# Nanobody replacements around a thioredoxin tryptophan

A tryptophan sits in a loop just ahead of the two cysteines of the target, a bacterial thioredoxin family protein, and presents its broad ring to a nanobody (VHH). All structures here, and the direction of every change in binding, are computed predictions that no measurement has confirmed.

Target sequence: MQQDQATPIVNNQNQAEPSKQAGEYLAFSEQAFNSSTNQRILFFHAPWCPQCRDLDKDISANTVPAGVTIFKTDFDSSQDLKKKYGVTQQTTVVLVDSNGNLVKKFVAYDSPTLKSVVTNLL

Starting nanobody: QVQLQESGGGLVQAGGSLRLSCAASGSTSNIEYMGWYRQAPGKQREFVAISYEGKGYYAGSVKGRFTISRDNAKNTVYLQMNSLEPEDTAVYYCNVYADDRPYWGQGTQVTVSA

The predicted pose of the binder on its target:
Amino acid sequence: MQQDQATPIVNNQNQAEPSKQAGEYLAFSEQAFNSSTNQRILFFHAPWCPQCRDLDKDISANTVPAGVTIFKTDFDSSQDLKKKYGVTQQTTVVLVDSNGNLVKKFVAYDSPTLKSVVTNLL
Amino acid sequence: QVQLQESGGGLVQAGGSLRLSCAASGSTSNIEYMGWYRQAPGKQREFVAISYEGKGYYAGSVKGRFTISRDNAKNTVYLQMNSLEPEDTAVYYCNVYADDRPYWGQGTQVTVSA
Repeated sequence: MQQDQATPIVNNQNQAEPSKQAGEYLAFSEQAFNSSTNQRILFFHAPWCPQCRDLDKDISANTVPAGVTIFKTDFDSSQDLKKKYGVTQQTTVVLVDSNGNLVKKFVAYDSPTLKSVVTNLL
Repeated sequence: QVQLQESGGGLVQAGGSLRLSCAASGSTSNIEYMGWYRQAPGKQREFVAISYEGKGYYAGSVKGRFTISRDNAKNTVYLQMNSLEPEDTAVYYCNVYADDRPYWGQGTQVTVSA
């Protein structure tokens, strides 16, 4: 009979520092938002707004910083989120803390680039 | 170049109505959207309503009370504001997007007294 040399690794009680996660650009969902361990940014996007489309393209064409997730959030239908974070204009980006509370807002309407979002929120 | 002329603001009692107009002139062949934003003193600018591709889009706070409409022959957008509340008090700005750039009116004051 063959020897079975595989042994399950017993869990090490010493904790390692978590590695920094890749930057992400995702459609908003409560599941993805609530399960994310990254810094979380909501991007309130309206399809009728060319500046929103420009920011969407710029985020997609570049690398979101490691440790950050940007959630593309529909401006027209996301009434509860807009109330929660005091969002009154499209192309608004919102940084939240680990509890989902507002840290900072930036209206990117006049400078719709990932660089401007990073500079003004992070 | 697009030039915007707003009209129709004023003072009205709560529950009243006003109709705002904004006429666009100049290079108007490539208008993508027309609409309205507002700003109260000490507050951030707020989206109110936009007319885009034959559809109206509204802020939640005004939906059902305000109606946006557009006369393409006159390049004019209208905002019919019904059931006005004191919280609607603001300077209302016409906004037109044309030739890959936004244009803003000078604003018209709307004041709703309790």

Numbering runs sequentially along each chain and follows no antibody scheme. The tryptophan, target W48, initially meets binder Y33, F47, I50, Y52 and Y57. Each variant is built on and compared with the reference, the best design so far.

## Y to E at position 97

This CDR3 replacement ranks worse than the starting design. Like the tyrosine, E97 rests against target P50, and it adds hydrogen bonds to target Q51 and Y109. Binder Q44, however, loses its contacts with target G86 and T88. That loss, or the cost of partly burying a charge, may outweigh the new bonds.

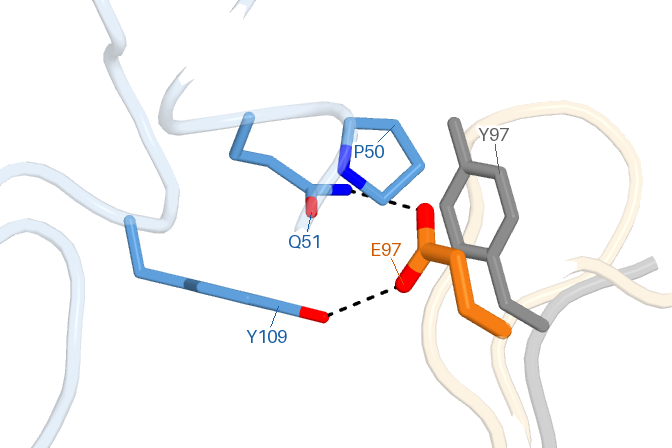
Y to E at position 97, with the old side chain gray, the new one orange, and target P50, Q51 and Y109 blue. Each close-up shows one of several predicted models, with close polar atoms joined by dashes; the description keeps to bonds found in a majority of the models.

## Y to L at positions 33 and 52

The double variant is inferior by the score. In the reference, Y33 in CDR1 lies against target W48 and P50 and hydrogen-bonds to target Y109, while Y52 in CDR2 also touches W48. The leucine variant cannot be placed reliably, so its contacts are unknown.

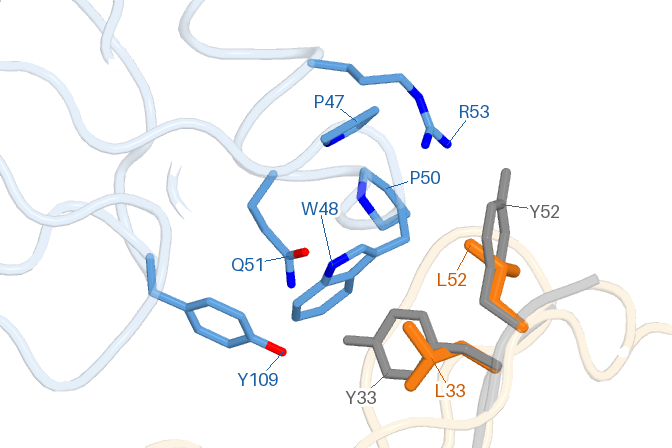
Y to L at positions 33 and 52, overlaid on the reference pose near target W48, P50, R53 and Y109.

## I to V at position 50

The valine variant ranks better and becomes the reference. Both residues at this CDR2 position press against target W48, so the contacts do not explain the gain. Valine keeps the branched hydrophobic shape with one carbon fewer and may fit more easily beside the ring.

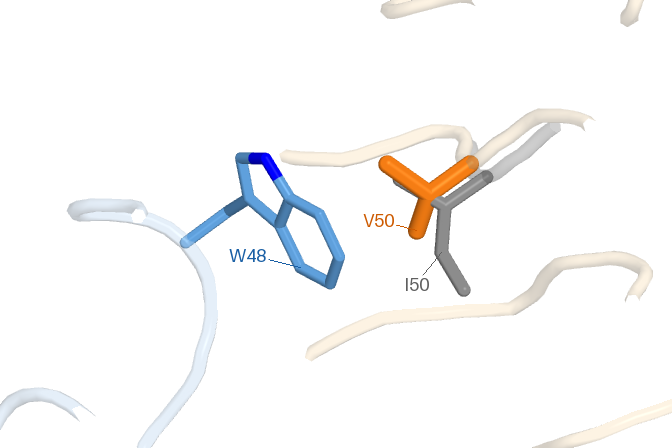
I to V at position 50, beside target W48.

## Y to S at position 57

By the score, serine is inferior here. Y57 in CDR2 lies against target W48 and D76, both of which S57 only grazes. The short side chain probably leaves uncovered a surface that the aromatic ring shields.

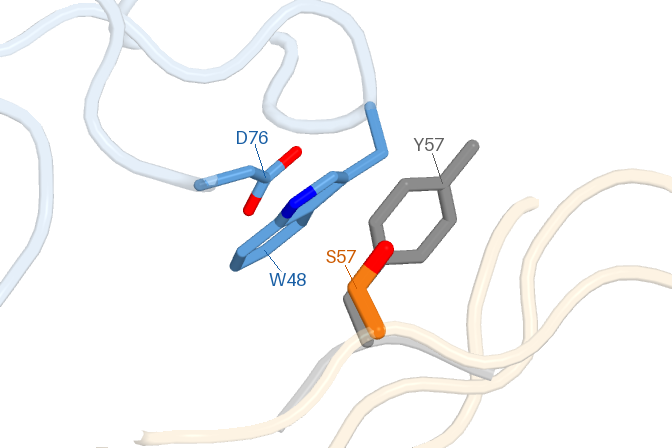
Y to S at position 57, with target W48 and D76.

## Y to N at position 52

This variant ranks worse. N52 trades the tyrosine's packing against target W48 for a hydrogen bond to that residue's backbone, and binder Y33 also loses touch with W48. A polar bond seems a poor substitute for covering the tryptophan.

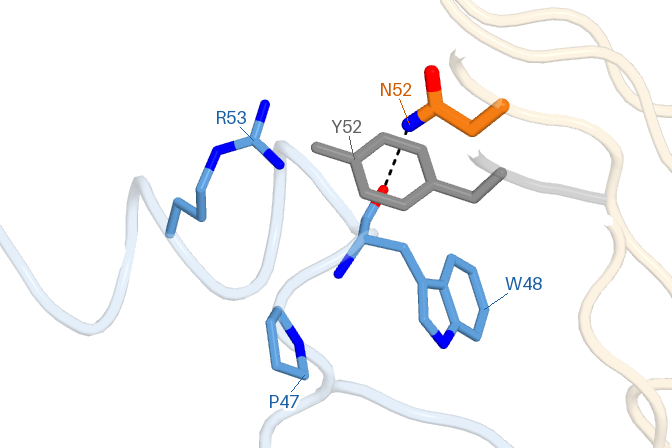
Y to N at position 52, with target P47, W48 and R53.

## Y to L at position 33 and Y to R at position 57

Together these replacements rank far worse. They remove two rings that border target W48, one also reaching target P50 and Y109, the other target D76. No dependable arrangement of the complex emerges, and the two effects cannot be separated.

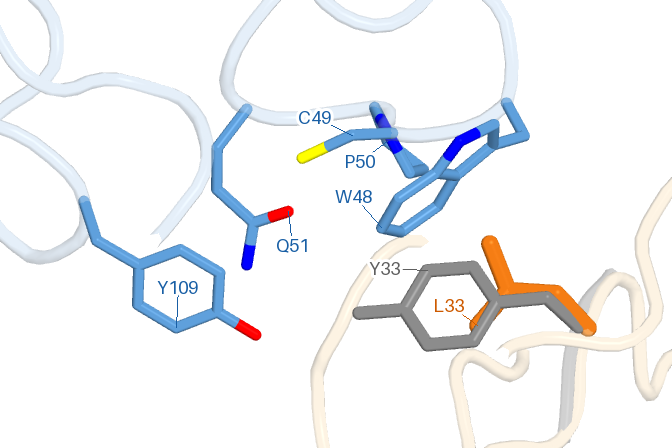
Y to L at position 33, overlaid on the reference pose near target W48, P50 and Y109.

## Y to K at position 33

Lysine is far inferior by the score. It puts a long, charged chain where tyrosine meets target W48 and P50, and the modelled binding mode becomes uncertain. Those largely nonpolar neighbours may accommodate the charge poorly.

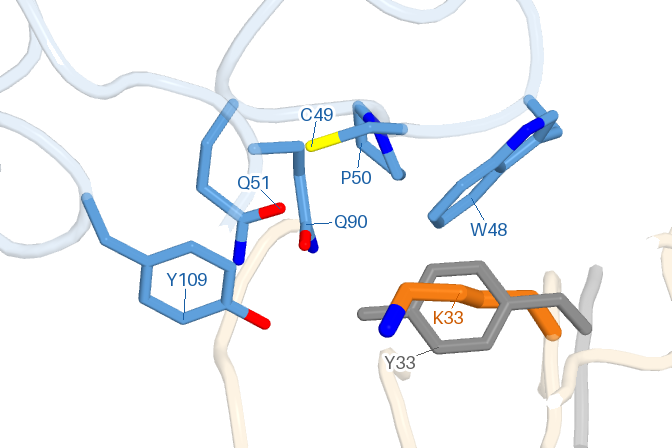
Y to K at position 33, with target W48, P50, Q90 and Y109 among its neighbours.

## Y to T at position 58

Threonine ranks worse at this CDR2 position. Neither residue keeps a lasting contact with the target, so the interface offers no explanation. An effect on the nanobody's own structure is possible.

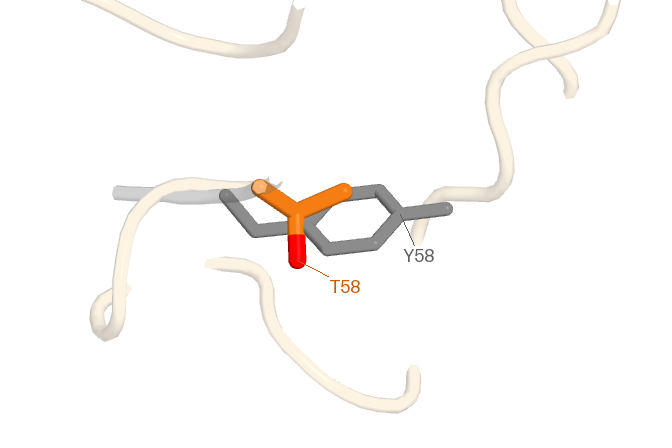
Y to T at position 58, with no target residue close enough to draw.

## Y to D at position 52

The aspartate variant ranks far worse. The ring that leans on target W48 is gone, and the complex cannot be modelled with confidence. Taken with the asparagine result, this suggests that small polar side chains suit the position badly, especially charged ones.

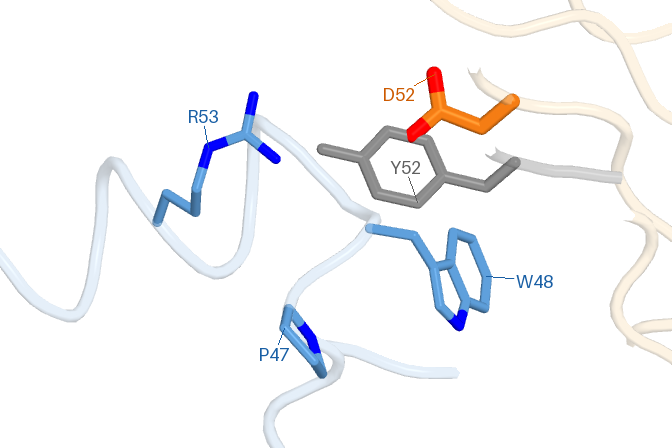
Y to D at position 52, near target P47, W48 and R53.

## V to I at position 50 and Y to F at position 97

This pair is far inferior by the score. I50 still touches target W48, and F97 meets target P50 and Q51 as the reference tyrosine does, so the contacts leave the drop unexplained. Restoring isoleucine undoes an earlier gain, while the cost of losing the tyrosine hydroxyl is not isolated.

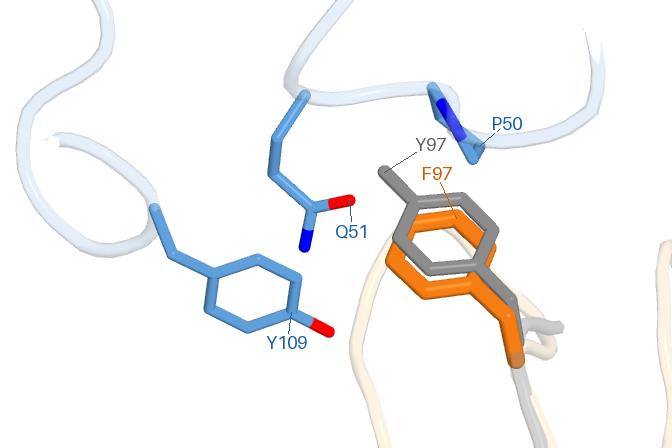
Y to F at position 97, with target P50, Q51 and Y109.

## E to L at position 32

Leucine in this CDR1 position ranks worse. E32 forms a salt bridge with target R53, whereas L32 settles against target P50. The new nonpolar contact apparently does not repay the lost charge pair.

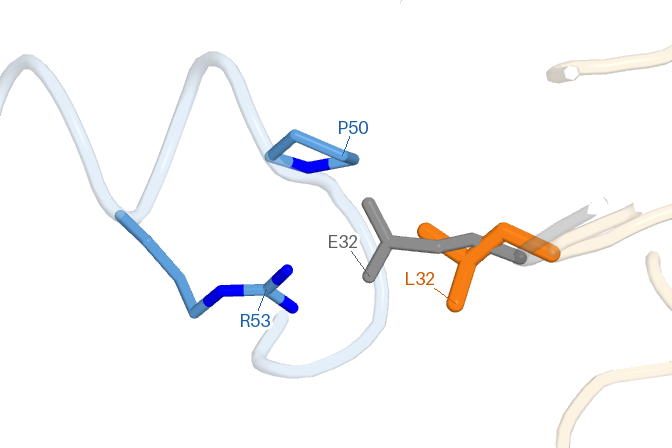
E to L at position 32, with target P50 and R53.

## V to I at position 50 and P to E at position 102

The combination ranks far worse. I50 stays against target W48, and E102 in CDR3 keeps proline's contact with target Y109 while adding a hydrogen bond to it. The backbone of binder G60 gains a bond to target Q79, but binder Y97 loses contact with target Q51. The extra hydrogen bonds do not rescue the variant, and either replacement could be responsible.

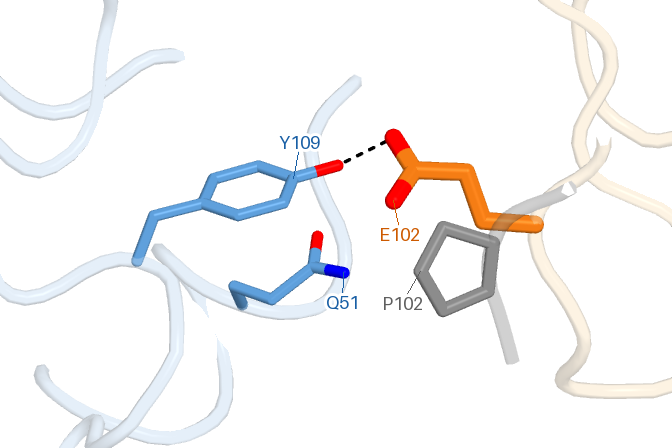
P to E at position 102, with target Q51 and Y109.

## V to P at position 50

By the score, proline is far inferior. Valine sits against target W48, but this variant has no trustworthy placement. Proline lacks a backbone NH and restricts the chain, so it may distort the strand leading into CDR2.

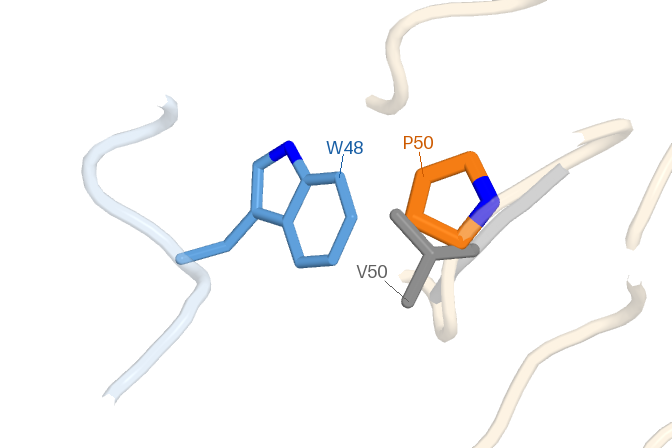
V to P at position 50, overlaid on the reference pose beside target W48.

## G to T at position 56 and Y to H at position 97

This variant is superior by the score, and both replacements join V50 in the reference. Position 56 in CDR2 has no persistent target contact before or after. H97 keeps the tyrosine's contact with target P50 but not that with target Q51. A smaller polar ring may fit better, or threonine may stiffen CDR2, but neither replacement is tested alone.

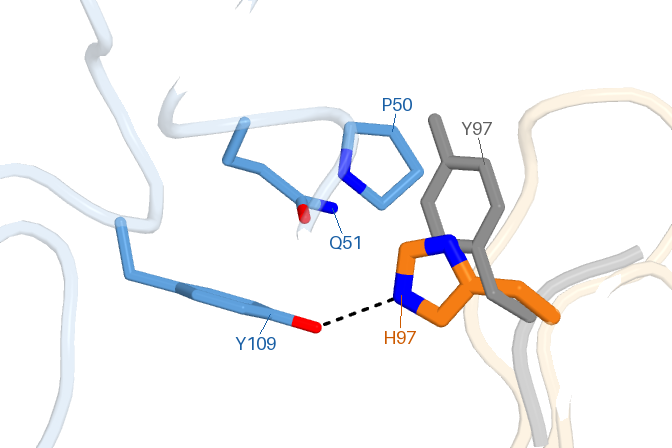
Y to H at position 97, with target P50, Q51 and Y109.

## Y to R at position 58

Arginine ranks worse than the new reference. Like tyrosine, it makes no stable contact with the target. Since threonine also loses here, Y58 may help to support CDR2 from within the nanobody.

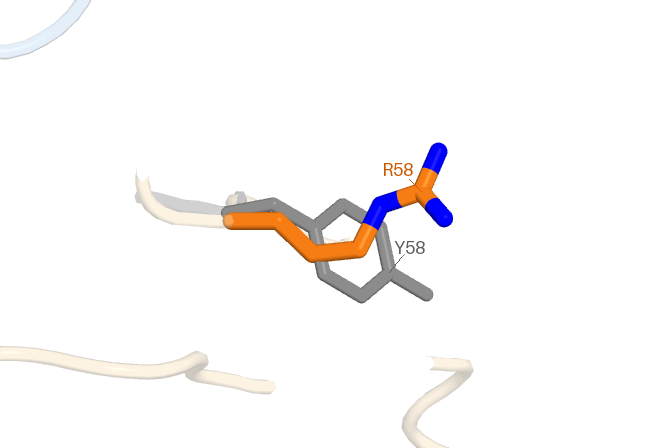
Y to R at position 58, with no target residue near enough to show.

## Y to G at position 33

The glycine variant ranks better and is carried forward. In the current reference Y33 touches only target P50, and G33 makes no steady contact. Elsewhere, binder D100 gains packing against target P50 and a salt bridge with target R53, and binder F47 gains contact with target Q89. Removing the side chain may let CDR3 approach, using room that lysine or leucine would still occupy.

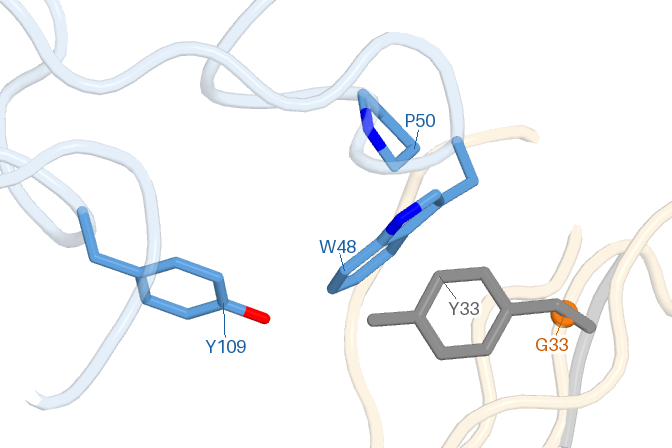
Y to G at position 33, with target W48, P50 and Y109.

## V to F at position 50 and Y to D at position 52

These replacements are far inferior by the score. In the reference both positions touch target W48, and Y52 also hydrogen-bonds to target R53. The variant's placement is unresolved. Aspartate is already damaging alone in an earlier reference, so any crowding by phenylalanine remains a guess.

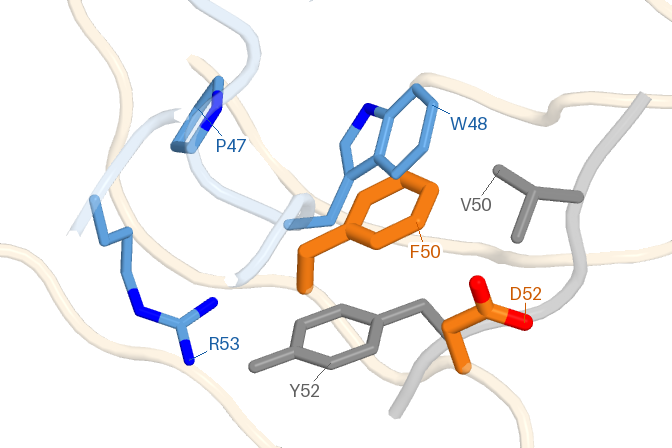
Y to D at position 52 and V to F at position 50, with target P47, W48 and R53.

## The final design and what the target favors

The best design carries Y to G at position 33, I to V at position 50, G to T at position 56 and Y to H at position 97. It ranks far better than the start, and its interface is predicted with confidence.

Final nanobody: QVQLQESGGGLVQAGGSLRLSCAASGSTSNIEGMGWYRQAPGKQREFVAVSYEGKTYYAGSVKGRFTISRDNAKNTVYLQMNSLEPEDTAVYYCNVHADDRPYWGQGTQVTVSA

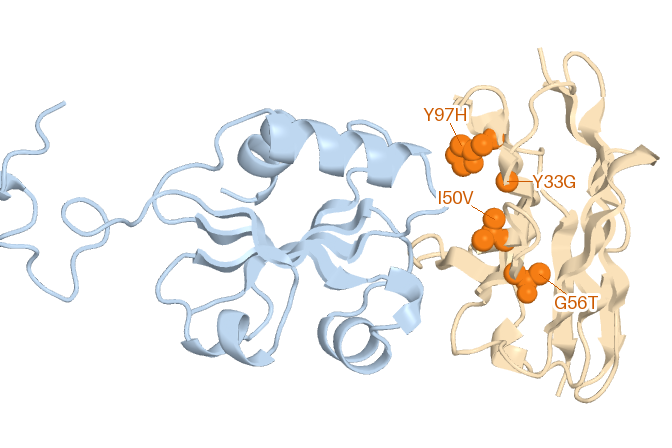
The final complex, with the target pale blue, the binder pale orange, and side chains that differ from the start as orange spheres.

The predictions favor surrounding target W48 with aromatic rings at binder positions 47, 52 and 57 and a compact valine at 50. At target P50 they favor contact from binder H97 and D100, together with glycine at 33. In the final model, H97 also hydrogen-bonds to target Q51 and Y109, acidic D100 pairs with target R53, and binder P102 and W104 lie against Y109. Framework Y37 and residues 44 to 47, none of them varied, supply hydrogen bonds and packing along the target loop from G86 to Q90.

The predictions argue against small polar residues at binder positions 52 and 57, proline or a return to isoleucine at 50, lysine at 33, glutamate at 97 and leucine at 32. They also favor keeping Y58, despite its lack of target contact, and preserving the packing around target W48 over trading it for a hydrogen bond.